# A nanobody against a Limimaricola antitoxin-like protein

A helical phenylalanine, flanked by methionines, a proline and an isoleucine, is the most distinctive residue of this site. It belongs to our target, an antitoxin Xre/MbcA/ParS-like toxin-binding domain-containing protein from Limimaricola.

Target sequence: MERETRSEKRAGPAMRSAPAPSLGAIDALQRGDPDAPPRPIPDLSCIDPSCRMEKASRCLHDTAAQLCVLPSRLRRRIRARQLLGFWSEQDKCWKLPEIQFDGPLPLTGLAPILQAMPAHMQPADIYGFLTTPQPDLEDETGRAMTAAAWLRKGGDAGAVIRLIEA

Starting nanobody: QVQLQESGGGLVQAGGSLRLSCAASGSIFRINEAGWYRQAPGKQRELVAHSSSGGTTNYADSVKGRFTISRDNAKNTVYLQMNSLKPEDTAVYYCNAFILIRRALFRNYWGQGTQVTVSS

Predicted complex (target, then binder):
Amino acid sequence: MERETRSEKRAGPAMRSAPAPSLGAIDALQRGDPDAPPRPIPDLSCIDPSCRMEKASRCLHDTAAQLCVLPSRLRRRIRARQLLGFWSEQDKCWKLPEIQFDGPLPLTGLAPILQAMPAHMQPADIYGFLTTPQPDLEDETGRAMTAAAWLRKGGDAGAVIRLIEA
Amino acid sequence: QVQLQESGGGLVQAGGSLRLSCAASGSIFRINEAGWYRQAPGKQRELVAHSSSGGTTNYADSVKGRFTISRDNAKNTVYLQMNSLKPEDTAVYYCNAFILIRRALFRNYWGQGTQVTVSS
């Protein structure tokens, strides 16, 4: 079984990390649902946005196998900002956050949202945006939704882009 | 650009106290969540304390009852009060914050670290 080490060499140094070393492997009891509001119960193994993204992501090769596409197709879509991906120093592979998929397909409207992000935004920042409840995205009861949940329910991607541009 | 700067570290005798500060400078709307991490020589970085967006605080078992995280939102500063210090608390302490930099956009920041040394 081949890991995606070759696919990783093209974009490996793209992520720059300040003096923060790897967050280490903390035994996670439960990965939070990225579409749900923040939980009050603490999960000390995965609190910061970078750790949350890491734990909610799958290696590129595994993603390609699950979607029945070539790994090279996923790499091209990441380069084109049609999918969100990042280099994992911990796992030594490119990883893709699972929240951007609805079953076998990317969330409708995701690509234009990613392409609207300012160029300096790092993958964890983008993941945090997609998973943080936004007061301006309300469900039918007036509760704030995350951008990811909004898109999954068929919400207008333009509303999300307007938040990025505001 | 936004920066986090830790201060307040130093050398202290066992049983003593220190208060670490983490000041966010630059154009920000608010700190959404913040935490303190530490890394001792030869060890992995570990979470010490976290303050969530809703104000809930969480602590590593090794520091519960001795350390307190707090925030002053007017000063964009996060604190770690460390009481009853032990030699095992010796480490470089890092601040981490997820900061709202525009109306809806957040960014994750790390400080450069401050050394805490607890002598027996």

The structures are computed, and every effect on binding is a judgment drawn from a predicted interface, with nothing measured. Numbering runs sequentially along each chain and follows no antibody scheme.

## The face over target P49

The first variant makes four swaps in the binder: F to S at position 29, H to W at 50, T to I at 56 and F to W at 98. Binder H50 rests on target I47 and binder F98 on target P49 and G128, while the other two have no lasting partner. The predicted effect on binding is a large improvement, and all four are carried forward.

Binder W50 now spans target I47, D48 and P49, and binder W98 meets target P49, A124 and D125. Positions 29 and 56 stay unengaged. As the pose shifts, binder L105 gains target M117, binder F106 leaves target T132, and binder R107 loses its salt bridge to target D125. Broad indole rings against a proline plausibly explain the gain, but this variant cannot apportion credit.

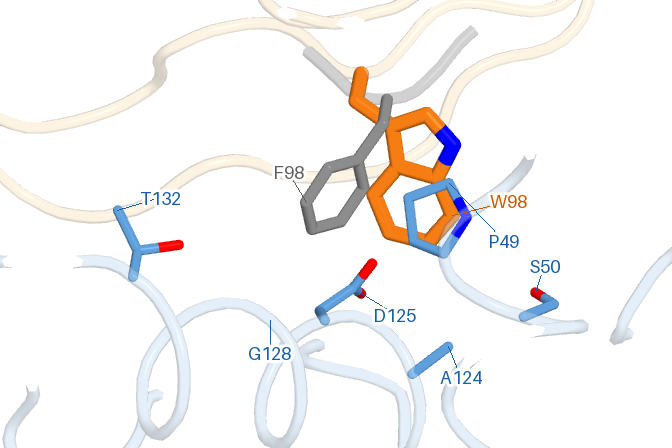
F to W at position 98, with the old side chain gray, the new one orange, and target residues including P49, A124 and D125 blue. Only one of the repeated predictions is pictured each time, with dashes for its possible hydrogen bonds; the text follows the consensus of the predictions, so the two can differ.

## CDR3 and the target's C-terminal region

Next comes R to Y at position 102, where the arginine hydrogen-bonds to the backbone of target I164. This swap should make binding much weaker, and it is dropped. The binder has no reliable placement, so I can only infer that a rigid phenol cannot reach the backbone as the flexible arginine does.

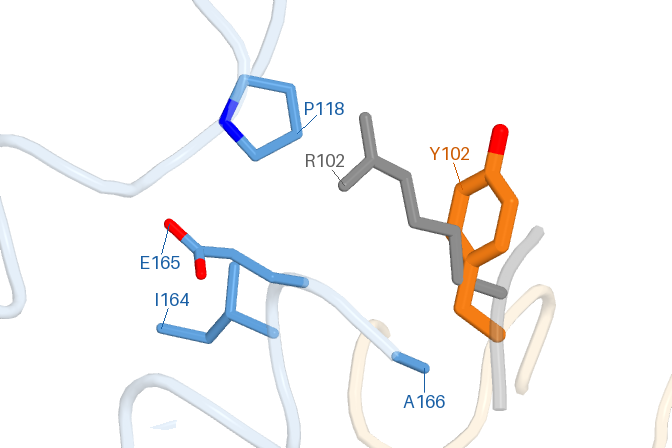
R to Y at position 102, beside target P118, I164, E165 and A166.

Another variant combines I to L at position 101, R to T at 102, R to L at 103 and R to N at 107. In that order, the old residues graze target H120 and M121, bond to I164, brush A166, and lie against H120 and D125. Carrying these, the binder is predicted to attach far less firmly, and they are set aside. No trustworthy pose emerges. Losing R102 may be enough, though the loop also sheds much of its positive charge.

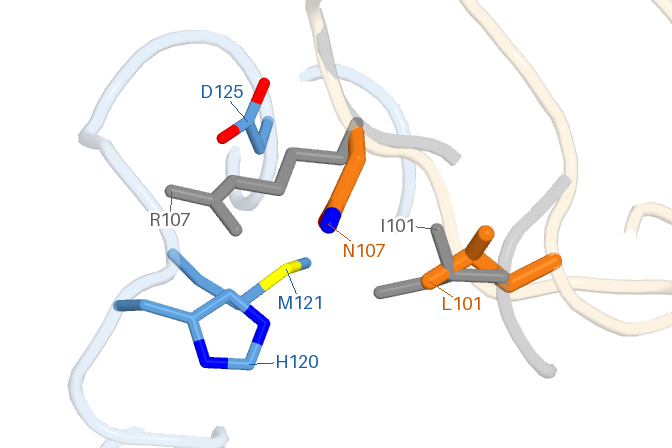
R to N at position 107 and I to L at 101, laid onto the earlier pose near target H120, M121 and D125.

With F to Y at position 106, we change a ring that only skims target M121 and D125. Against the best design so far, the computed effect is a reduction in binding, so phenylalanine stays. The pose moves, but tyrosine makes the same faint contacts, which leave the loss unexplained.

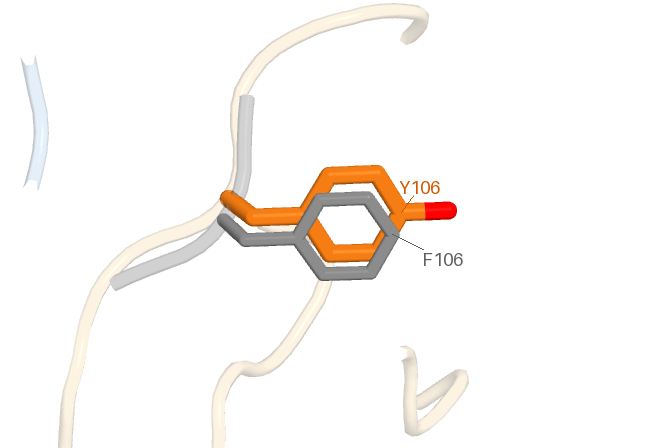
F to Y at position 106, with no target residue near enough to draw.

Now Y to I at position 59 joins R to L at 102, R to E at 103 and R to N at 107. The tyrosine grazes target L44, and the arginines meet target I164, A166, H120 and D125 as before. Adding these should weaken binding greatly, and none is kept. The complex cannot be placed with confidence. Again the R102 side chain is gone, and a more negative loop may suit the area around target D125 poorly.

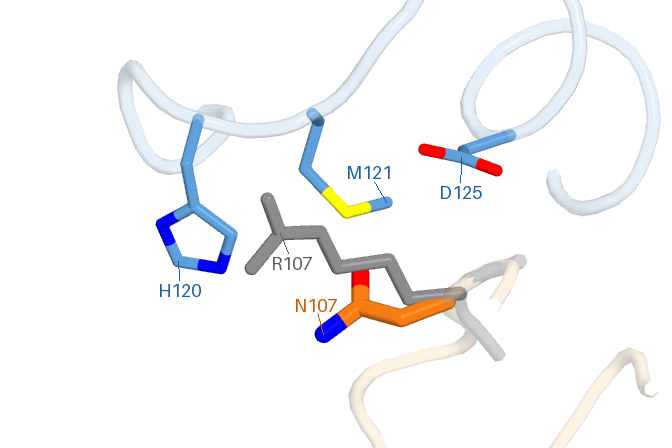
R to N at position 107, laid onto the earlier pose near target H120, M121 and D125.

## The nonpolar patches at target I47 and F129

In CDR2, N to M at position 58 replaces a residue lying on target L44 and I47. The binder is expected to hold less firmly, so asparagine remains. Methionine touches the same residues, but the pose shifts and binder E33 loses its salt bridge to target R52. The longer chain may nudge the binder out of register.

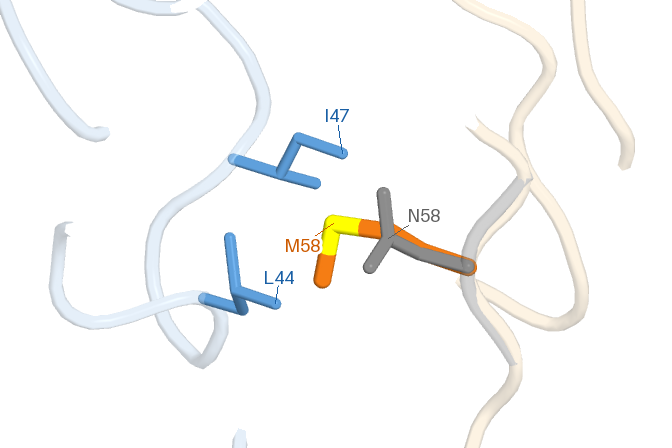
N to M at position 58 beside target L44 and I47, with the old binder laid onto the new pose.

Back in CDR3, A to S at position 104 alters a methyl group sitting against target L163. The modelled effect is reduced binding, and alanine stays. Serine still meets that leucine, but the binder moves and its E33 loses both target P49 and R52. A hydroxyl is probably unwelcome on this greasy surface.

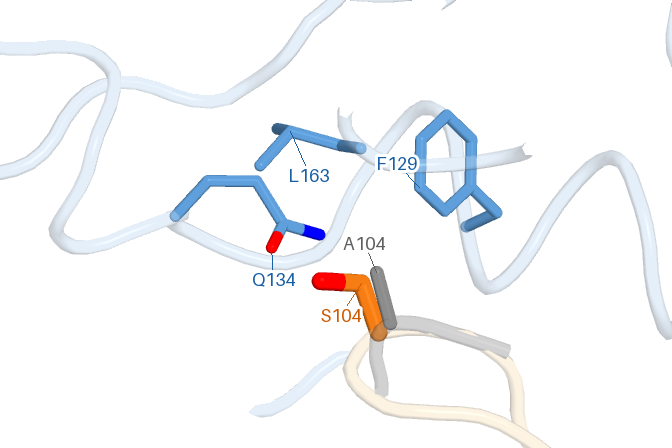
A to S at position 104 near target F129, Q134 and L163, with the old binder laid onto the new pose.

The next variant has N to E at position 58, Y to H at 59, R to T at 103 and L to P at 105. The first three touch target L44, I47 or A166, while the leucine nestles among target M117, P118, M121, F129 and I164. These swaps should make binding far weaker, and they are discarded. There is no dependable pose to read. I suspect the proline, which would underfill the patch and constrain the loop, but it is not tested alone.

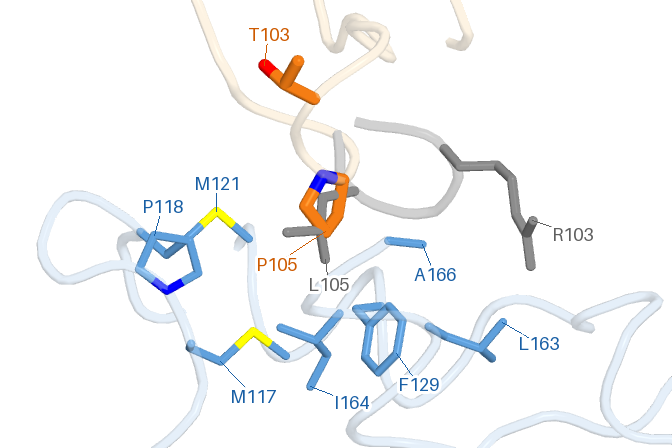
L to P at position 105 and R to T at 103, laid onto the earlier pose near target M117, M121, F129, I164 and A166.

Then come W to Y at position 98, R to K at 102, L to F at 105 and R to S at 107. The old residues contact, respectively, target P49, A124 and D125; the I164 backbone; the F129 patch; and H120 and D125. So changed, the binder is predicted to attach much less firmly, and the set is dropped. Its placement is uncertain. Three swaps preserve chemical class, so exact shape may matter, though the serine could also be responsible.

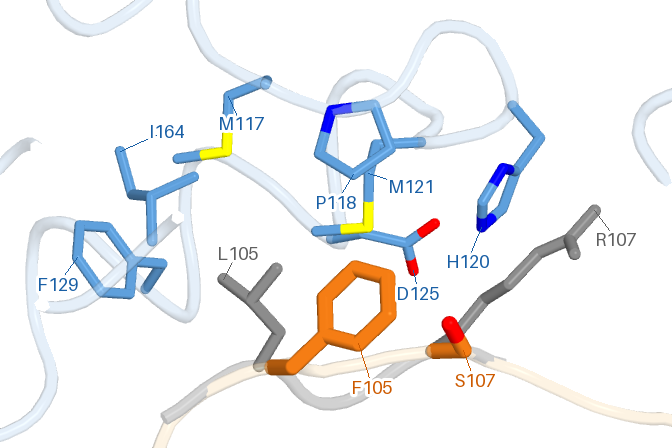
L to F at position 105 and R to S at 107, laid onto the earlier pose near target H120, M121, D125 and F129.

On its own, W to H at position 50 restores the starting residue where the indole covers target I47, D48 and P49. The predicted effect is a large reduction in binding, so tryptophan stays. Histidine yields no convincing pose, presumably because its smaller, more polar ring covers too little. This isolates binder W50 as important in the best design so far.

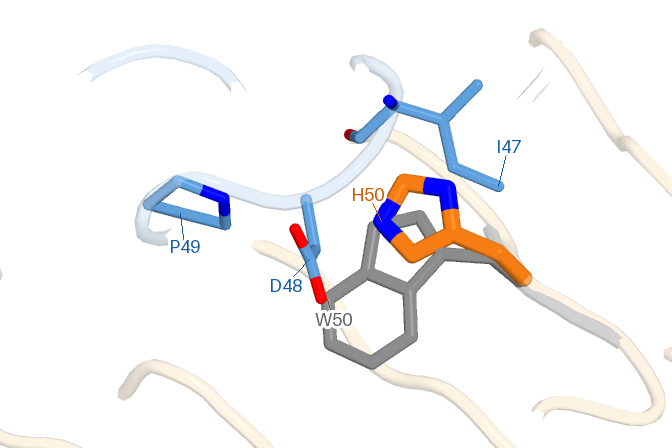
W to H at position 50, laid onto the earlier pose beside target I47, D48 and P49.

Nearby, S to T at position 52 changes a residue with no consistent target contact. Adding it should make binding tighter, and it is carried forward. Threonine reaches target I47, and in the adjusted pose binder N58 hydrogen-bonds to the backbone of target L44. The extra methyl likely fills a small gap beside the isoleucine.

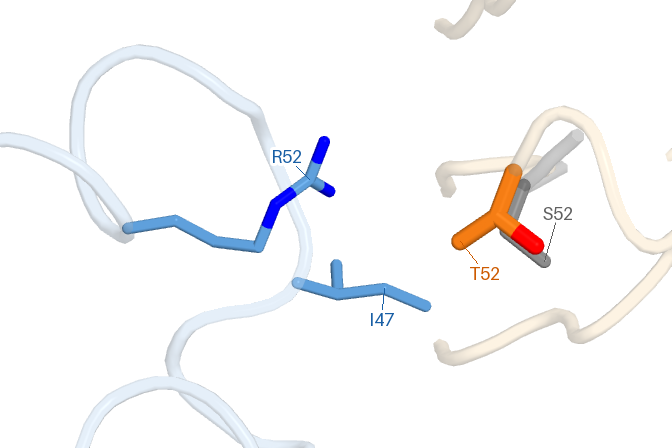
S to T at position 52, near target I47 and R52.

## The flanks of CDR3

The swap N to D at position 108 concerns a residue that makes a backbone hydrogen bond with target D125. Carrying it, the binder is expected to hold far less firmly, so asparagine is retained. No reliable pose results. Since the two side chains are nearly the same shape, repulsion from the target's aspartate is the likeliest cause.

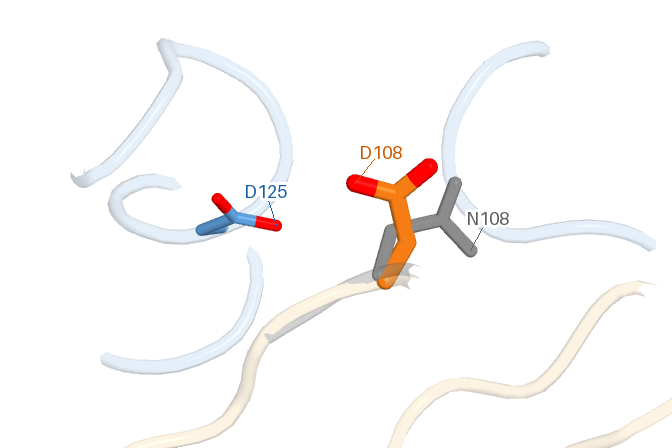
N to D at position 108, laid onto the earlier pose beside target D125.

On the other flank, L to A at position 100 shortens a side chain with no stable target partner. The computed effect on binding is an improvement, and alanine joins the best design so far. It has no steady partner either, so contacts do not explain the gain. The pose shifts, perhaps because the loop settles differently.

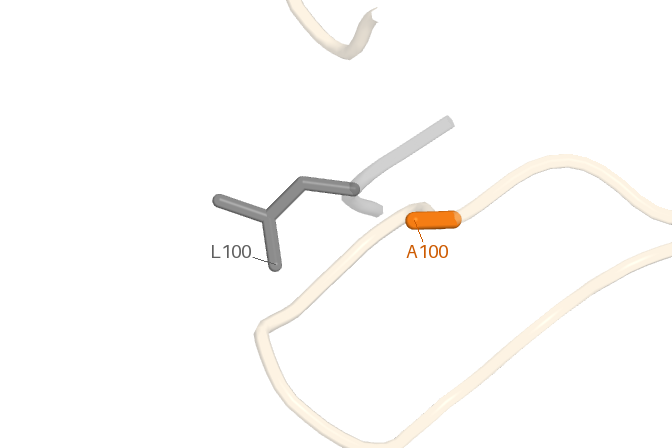
L to A at position 100, with no target residue near enough to draw.

## The CDR2 edge and the CDR3 tip

Next is Y to S at position 59, where the tyrosine now makes no persistent contact. This should leave binding about the same, and it is not adopted. The pose moves, but serine is equally unengaged, suggesting that this side chain contributes little.

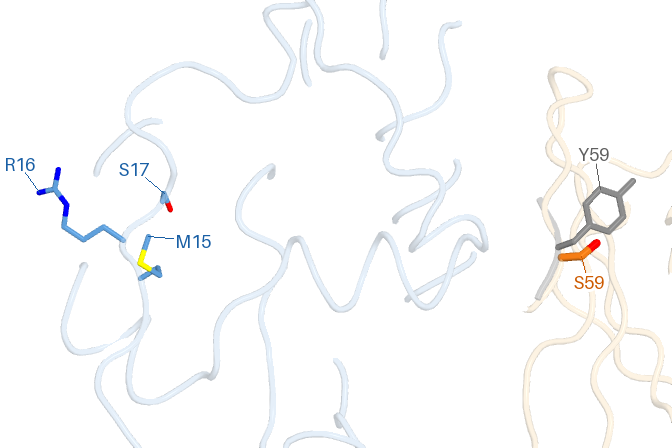
Y to S at position 59, with target M15, R16 and S17.

Another variant carries T to S at position 52, T to P at 57, L to F at 105 and F to W at 106. Binder T52 presses on target I47 and binder T57 brushes it, while the leucine fills the target's F129 patch and the phenylalanine skims target M121 and D125. The binder is predicted to attach far less firmly, and the swaps are left behind. Without a credible pose, I can only suggest the lost methyl at 52 and crowding at 105.

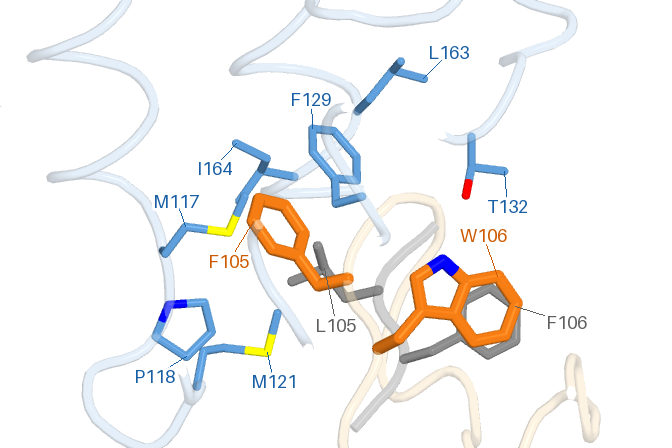
L to F at position 105 and F to W at 106, laid onto the earlier pose near target M121, F129, T132 and I164.

With N to G at position 58, we remove a side chain from a residue that lies on target L44 and I47 and bonds to the L44 backbone. The modelled effect on binding is roughly neutral, and asparagine stays. Glycine only grazes both residues in a shifted pose, so the hydrogen bond seems to be worth little.

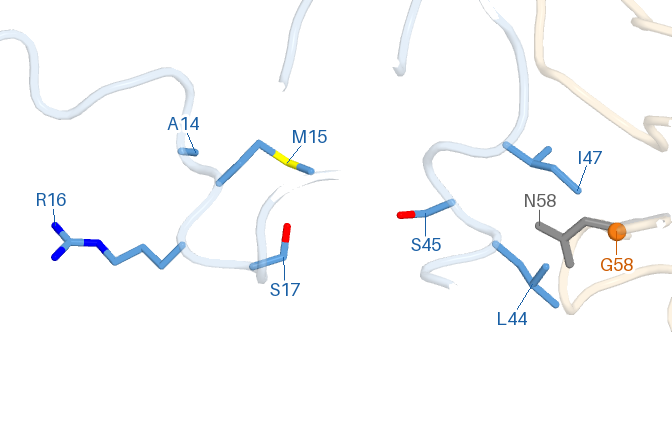
N to G at position 58, with target residues including L44, S45 and I47.

The swap N to S at position 58 starts from those same contacts. It should make little difference to binding, and it is not kept. The binder shifts, and serine retains only the packing against target I47. Taken with methionine and glycine, this suggests that the position tolerates short residues better than long ones, though methionine is tested in an earlier background.

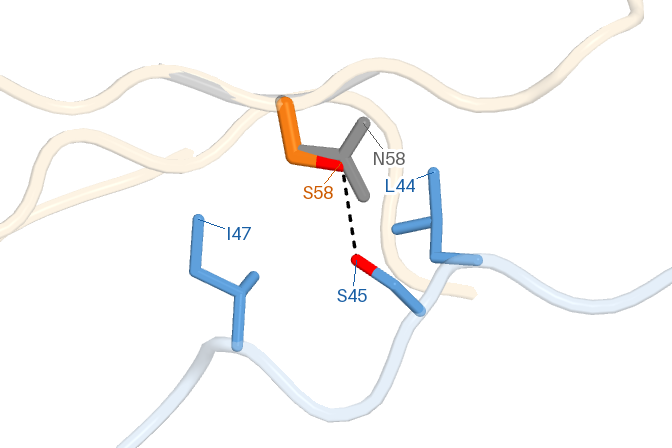
N to S at position 58 near target L44, S45 and I47, with the old binder laid onto the new pose.

## The whole interface

The best design overall carries F to S at position 29, H to W at 50, S to T at 52, T to I at 56, F to W at 98 and L to A at 100. Its interface is confidently modelled, and its predicted binding is far better than the starting nanobody's.

Final sequence: QVQLQESGGGLVQAGGSLRLSCAASGSISRINEAGWYRQAPGKQRELVAWSTSGGITNYADSVKGRFTISRDNAKNTVYLQMNSLKPEDTAVYYCNAWIAIRRALFRNYWGQGTQVTVSS

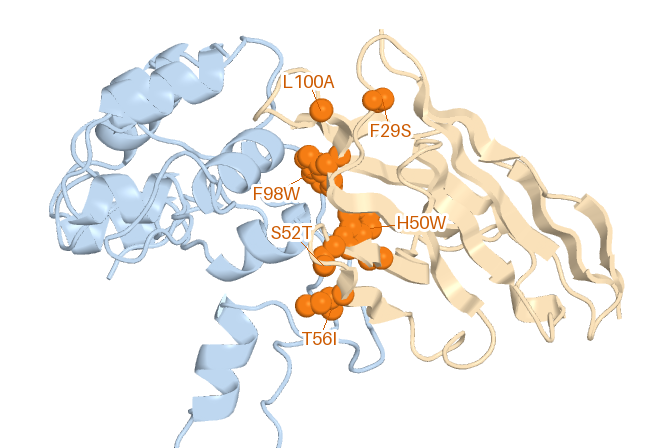
The final complex, with the target pale blue, the binder pale orange and side chains that differ from the start as orange spheres.

The predictions favor a binder that covers two nonpolar patches. Around target I47 and P49, they want tryptophan at binder position 50 and threonine at 52. Binder W98, never tested alone, lies on target P49 and hydrogen-bonds to target D125, while binder E33 pairs with target R52.

Around target F129 and L163, they favor a small nonpolar alanine at binder position 104, arginine at 102 to reach the target's I164 backbone, and phenylalanine over tyrosine at 106. Binder L105 and R107 look worth keeping, though that evidence comes from combined swaps. Alanine is preferred to leucine at 100, and positions 58 and 59 accept small residues.

The predictions argue against negative charge at binder position 108, a hydroxyl at 104, a long chain at 58, and stripping the arginines from CDR3.